Biochemist: This site on a fungal cupin type-2 domain protein mixes acidic side chains with greasy patches and exposed loop backbone. How does a nanobody cover it without burying polar groups that have no partner?

The target: MSSGPPPPPNRYITTNSLLGKSTFSSLPPSLVEEADLGGAVQRLVYSSLSSPSLTKSADLEGYKSLLPKPTEYNLVRPDGGPNVWYLDVPPSSSSPMHRTVSIDFVVVVQGQIELELDEGEKRVVKAGDVVVQRSTMHAWHNRSESEWARIVTVIMQCQEVELENGRKLGLEFVG

The starting nanobody, numbered sequentially like the target: DVQLVESGGGLVQPGGSLRLSCAASESIASILFLAWYRQGPGEQRELVAVILAGGEKWYADSVKGRFTISRDNAKNMVYLLMSNLRPEDTAVYYCNRGWNGPWGQGTQVTVSS

In silico complex, binder last:
């Protein structure tokens, strides 16, 4: 018996009024658009350039422009700025083993998830734990038969890791 | 949930070509990861090609240069164009998206002389 997915999170965005007072932005709405990822639920919570300008809400307008264009969603921004992803992972499910050319900061919000690396090392990452993923081959496994997991990740493009023999470690998958 | 149905397999001679199709029951435009897998007789299923929503593609070394993955969001289709086929490409081919979603029945490709 499995539980249903966690309730959708609210996203709150703050901004500065014309008078320089702090307030909440009413757009975009607090609920984040969802994408189905083979039963998992993925949400792009925010997306920004590195060192964004916040003047005239330039960063916020840039993020809003992504919302109607799902085919232009990159998992990793090509310009090095952060993408903030929310991922709800169903019971008894796994990602492919893969590498992205990025540095990722991953926090488990709810449940737990097993992180597996390509030579078989594994860690169970529990709610409140953090992973700093430095462009390594990895797979995520929700080994619970009944409970969903929720993770949040901030993903930023990195330079490809270069090995002593000159080989560069790029986007990669193992089937 | 999006249903994915594979077609286009068949019997072909070595060196030949086939185009596999994967029809989706709903929009695939927001699906970040779409892939083709294959499973030969007595073998484990292996990942062959990936196309990401932003258009980036990846291929297993065994098929690189011979296979091309593509997507047509308007038609809700994913394709695998296979050329210069070899007997070791004989397998049931499956399309799938993201995490361990349900598998379809696949489409058989047989390469024999």

Structural biologist: Every structure and binding effect here comes from a prediction model rather than from measurement.

Biochemist: The binder's F33, in CDR1, rests on target P96 and F173. How does F33L change affinity?

Structural biologist: It probably leaves it unchanged. Leucine keeps F173 and lets go of P96, so the ring seems dispensable. The starting sequence remains the working design.

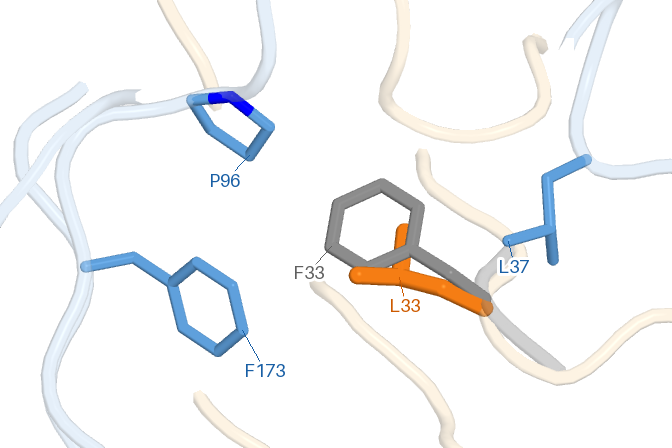
F33L beside target L37, P96 and F173, with the old side chain gray, the new one orange and target residues blue. Dashes in these pictures mark polar contacts in a single prediction; the discussion ignores those that don't recur across predictions.

Biochemist: In CDR2, W58 lies against target L171, E172 and F173 and hydrogen-bonds to E172. In CDR3, R97 forms a salt bridge with target D36 and touches G38. Is W58L/R97K an upgrade?

Structural biologist: No, it's a large predicted downgrade, and no reliable pose emerges. Leucine lacks the indole's breadth and hydrogen-bond donor, and lysine lacks arginine's forked head. Either loss could be responsible.

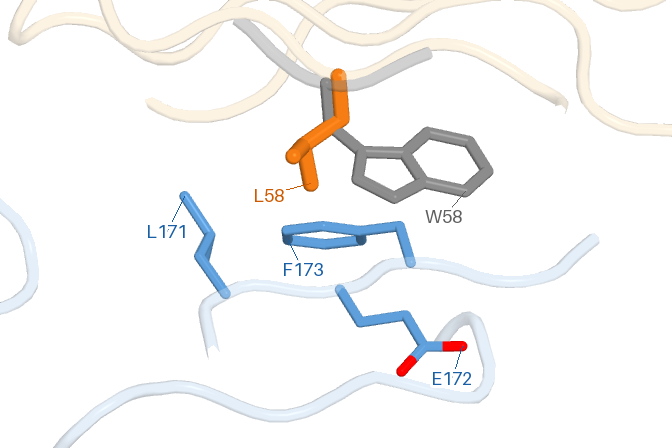
W58L near target L171, E172 and F173.

Biochemist: The binder's F33 contacts target P96 and F173, and V50 in CDR2 also meets F173. Should F33Y/V50P bind worse than the working design?

Structural biologist: Yes, it's predicted to bind worse. Both positions keep their partners, but binder E56 and W58 lose target L171, and the hydrogen bond to E172 goes. Proline may distort the CDR2 strand, though I can't exclude the tyrosine.

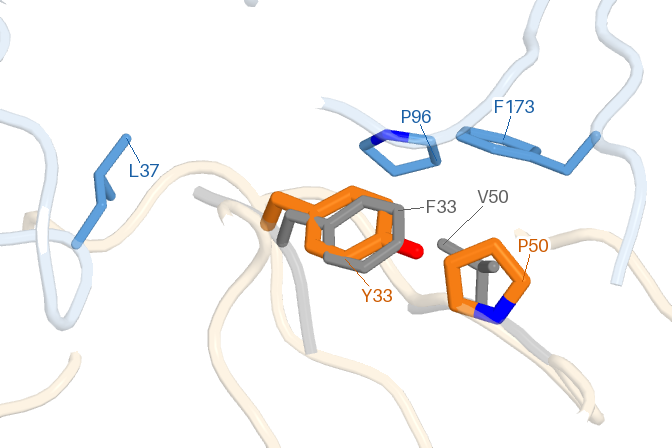
F33Y/V50P with target L37, P96 and F173.

Biochemist: G54 in CDR2 only grazes target T71, Y73 and N74. Can G54R be regarded as beneficial?

Structural biologist: No, it's detrimental in the prediction, even though arginine makes a salt bridge with target E72 and leans on N74. Perhaps this turn needs glycine's backbone freedom more than an ion pair.

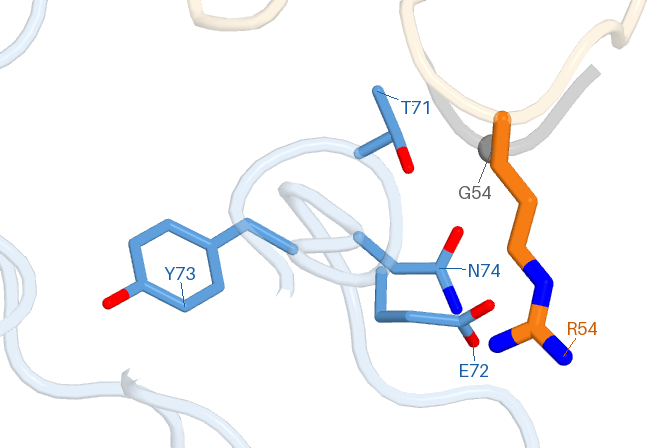
G54R beside target T71, E72, Y73 and N74.

Biochemist: Back to the binder's F33, against target P96 and F173. Is binding enhanced by F33I?

Structural biologist: No, predicted binding is essentially unaltered, so F33 stays. Isoleucine holds no lasting contact with the target, which suggests the phenylalanine contributes little overall.

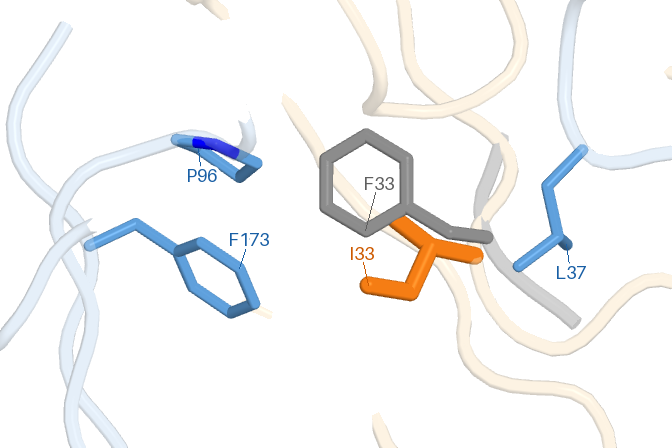
F33I with target L37, P96 and F173.

Biochemist: S30 in CDR1 sits against target P70. Give me a call on S30R: keep, cut or indifferent?

Structural biologist: Keep; predicted binding improves. Arginine forms a salt bridge with target E33, and its backbone hydrogen-bonds to that of D36. A long cation probably suits this acidic edge, reaching a carboxylate that serine cannot. S30R enters the working design.

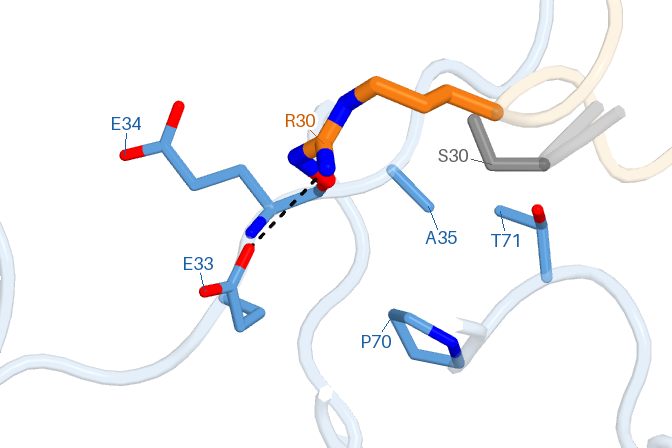
S30R among target E33, E34, A35, P70 and T71.

Biochemist: With R30 in place, the binder's F33 still touches target P96 and F173. What does F33R do to affinity?

Structural biologist: It probably raises it, and we carry it forward. Arginine lies along target L37 and P96, while binder L32 gains D36, P70 and T71. Some CDR3 contacts go, including W99's with target L37 and S94. No salt bridge appears for R33, so the benefit may come from its long, flexible stem letting CDR1 settle differently.

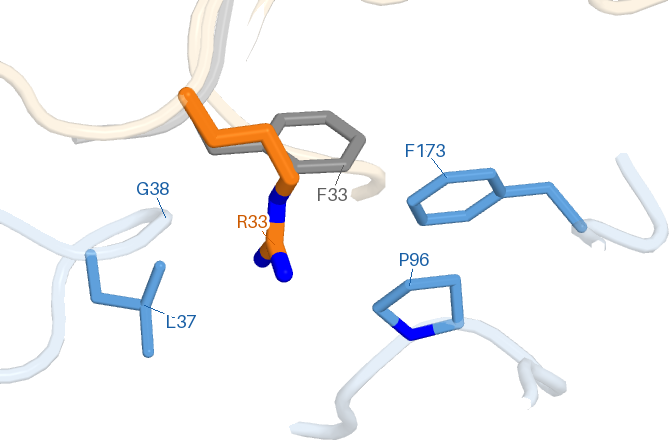
F33R near target L37, G38, P96 and F173.

Biochemist: I28 in CDR1 just brushes target T71, while binder R97 pairs with target D36. Is I28V/R97E an upgrade?

Structural biologist: No, the model makes it a steep downgrade. V28 has no stable contact. E97 touches target L37 and hydrogen-bonds to the G38 backbone, but puts a negative charge beside D36. Binder L32 also loses D36, and R33 loses P96. Repulsion is the likeliest cause, although the two edits aren't separated.

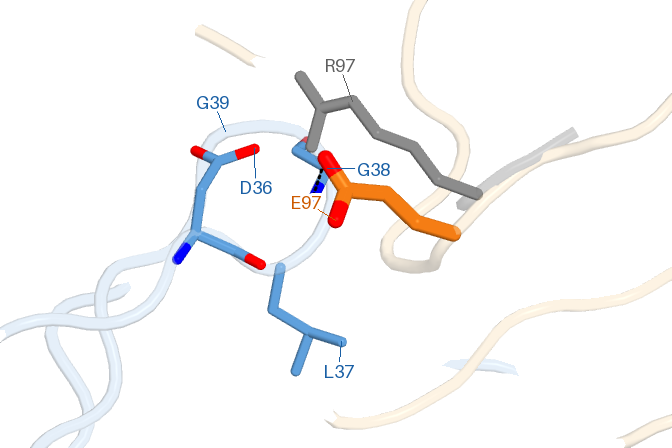
R97E beside target D36, L37, G38 and G39.

Biochemist: N100 in CDR3 makes only glancing contact with target S94. Should N100G bind worse than the working design?

Structural biologist: Yes, far worse by prediction. Glycine has no persistent partner. Binder W99 gains target V89, S94 and S95, while L32 loses D36 and A53 loses L75. The faint original contact can't explain so large a drop; asparagine may help hold the loop's shape.

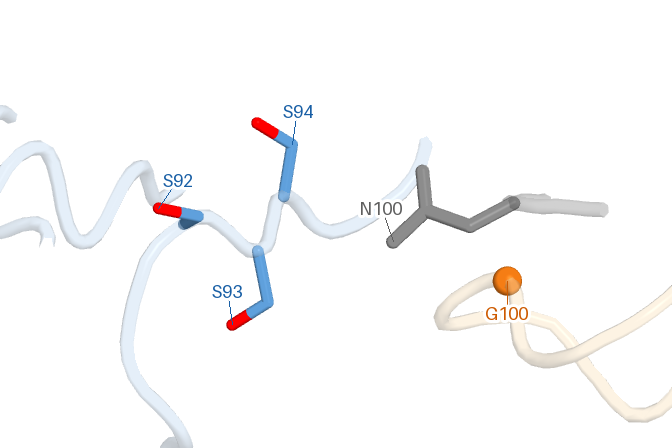
N100G near target S92, S93 and S94.

Biochemist: The binder's R33 lies on target L37 and P96, and G54 now makes backbone hydrogen bonds with target T71 and Y73. Would R33F/G54E be beneficial?

Structural biologist: No, it's expected to be strongly detrimental. Phenylalanine returns to target P96 and F173, and E54 touches N74 without glycine's backbone bonds. Binder R30 loses its bond to the E34 backbone, and L32 comes off D36. Undoing F33R probably costs something, and glutamate may add to that by disturbing the turn.

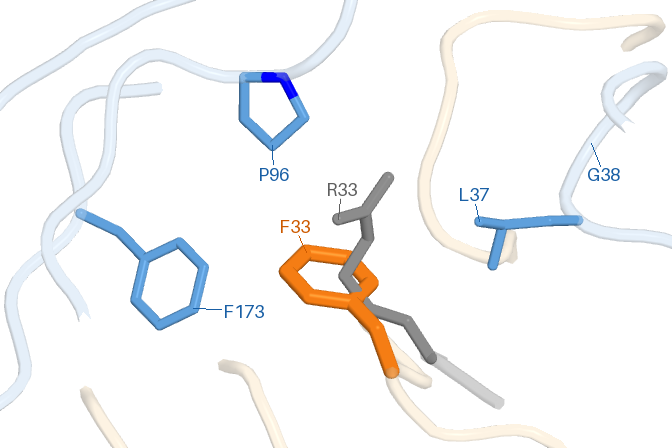
R33F with target L37, G38, P96 and F173.

Biochemist: Binder G54 has those backbone bonds, and W58 covers target L171, E172 and F173. Does G54F/W58K enhance binding?

Structural biologist: No, predicted binding is greatly diminished, with no trustworthy pose to inspect. Phenylalanine could crowd the turn, and lysine is a poor substitute for a flat ring on a greasy patch. I can't apportion the blame.

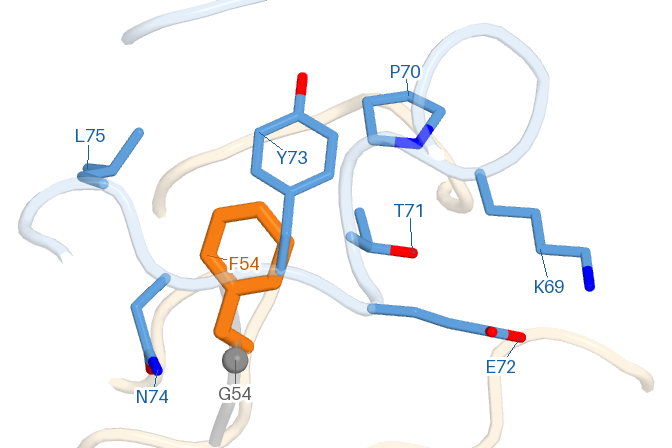
G54F, laid onto the earlier design's pose, beside target residues K69 through L75.

Biochemist: In CDR3, G98 skims target G38, and W99 now rests on target P96. Keep, cut or indifferent on G98L/W99N?

Structural biologist: Keep; computed binding improves, and both edits join the working design. L98 only brushes target G38, P96 and F173, while N99 sits against G38. Those modest contacts don't explain the gain. Leucine might restrain the loop, or shedding tryptophan's bulk might ease the fit, but neither edit is tested alone.

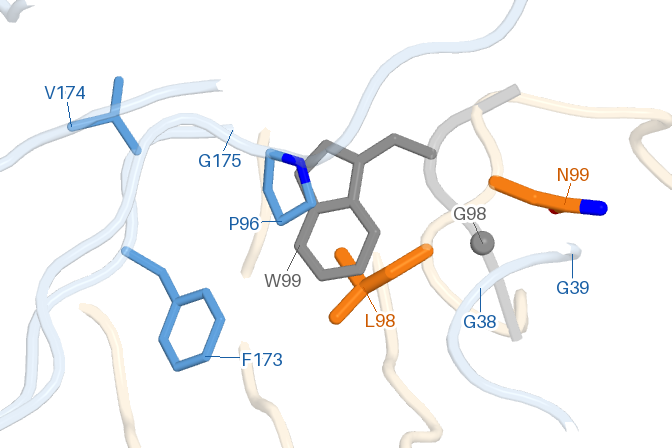
G98L/W99N with target G38, G39, P96, F173, V174 and G175.

Biochemist: L52 in CDR2 contacts target L171, and binder N99 touches target G38. How does L52G/N99K affect affinity?

Structural biologist: It probably lowers it. Lysine keeps G38, but glycine gives up L171. CDR1 contacts shift too: L32 trades target P70 and T71 for L37 and Y73, and R30 loses its bond to E34. The missing leucine packing is a plausible cause, though the lysine may share responsibility.

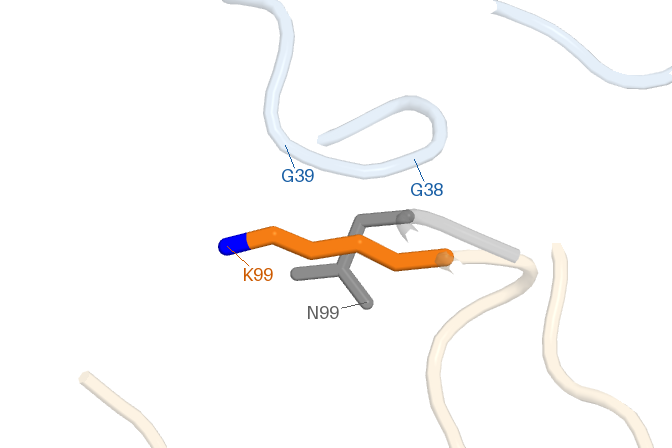
N99K beside target G38 and G39.

Biochemist: With the new CDR3, binder R33 still lies on target L37 and P96. Is R33F alone an upgrade?

Structural biologist: No, it's a major predicted downgrade. The ring reaches target L37, L75 and F173, but binder L32 loses D36, A53 loses L75, and framework R71 loses T71. This single edit supports the idea that arginine helps its neighbours seat against the target.

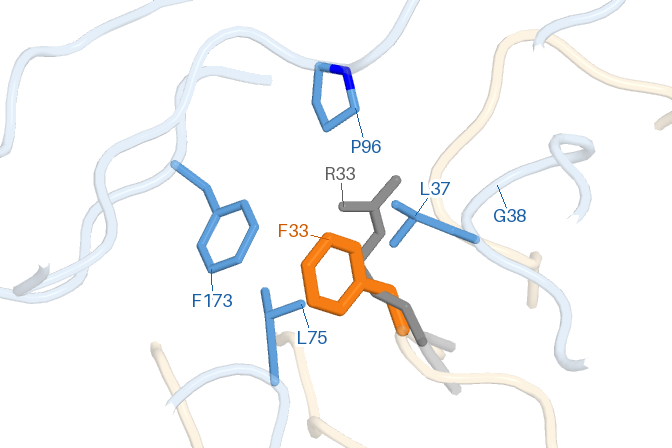
R33F among target L37, G38, L75, P96 and F173.

Biochemist: Binder G54 still bonds to the backbone of target T71 and Y73. Should G54R bind worse in this setting?

Structural biologist: Yes, it's predicted to bind much worse. Arginine touches target N74, with neither those backbone bonds nor the earlier bridge to E72. Binder L32 loses P70 and L75, and L52 loses L171. Every variant replacing this glycine fares worse, so the close backbone approach may leave little room for a large side chain.

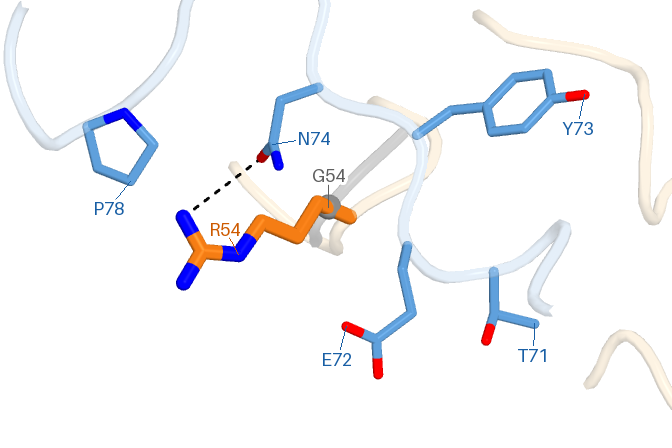
G54R near target T71, E72, Y73, N74 and P78.

Biochemist: Which design comes out best overall?

Structural biologist: The one carrying S30R/F33R/G98L/W99N. It's predicted to bind far better than the start, and its modelled interface is confident.

Its sequence: DVQLVESGGGLVQPGGSLRLSCAASESIARILRLAWYRQGPGEQRELVAVILAGGEKWYADSVKGRFTISRDNAKNMVYLLMSNLRPEDTAVYYCNRLNNGPWGQGTQVTVSS

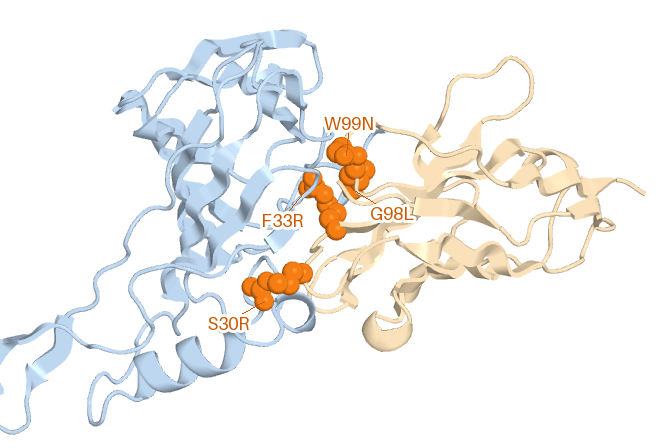
The whole final complex, with the target pale blue, the binder pale orange and side chains that differ from the start as orange spheres.

Biochemist: So what does this target want from a binder?

Structural biologist: The predictions favor cations facing its acidic stretch: binder R30 at target E33 and R97 at D36. Binder L32 supplies a central hydrophobic contact with target A35, P70 and L75, and both R30 and L32 bond to the D36 backbone. Position 33 does best with arginine along target L37 and P96. Glycine at 54 lets CDR2 bond to the backbone of target T71 and Y73.

The target's L171 and F173 are covered by hydrophobic binder residues L47, V50, L52 and W58, though support for keeping the last three comes only from paired edits. In CDR3, the predictions favor L98 and N99 together, with N100 retained. They argue against large side chains at 54, phenylalanine back at 33, glycine at 100 and, less certainly, an acid at 97 or proline at 50. A new salt bridge or extra packing is no guarantee of a predicted gain, so check what the neighbouring residues give up.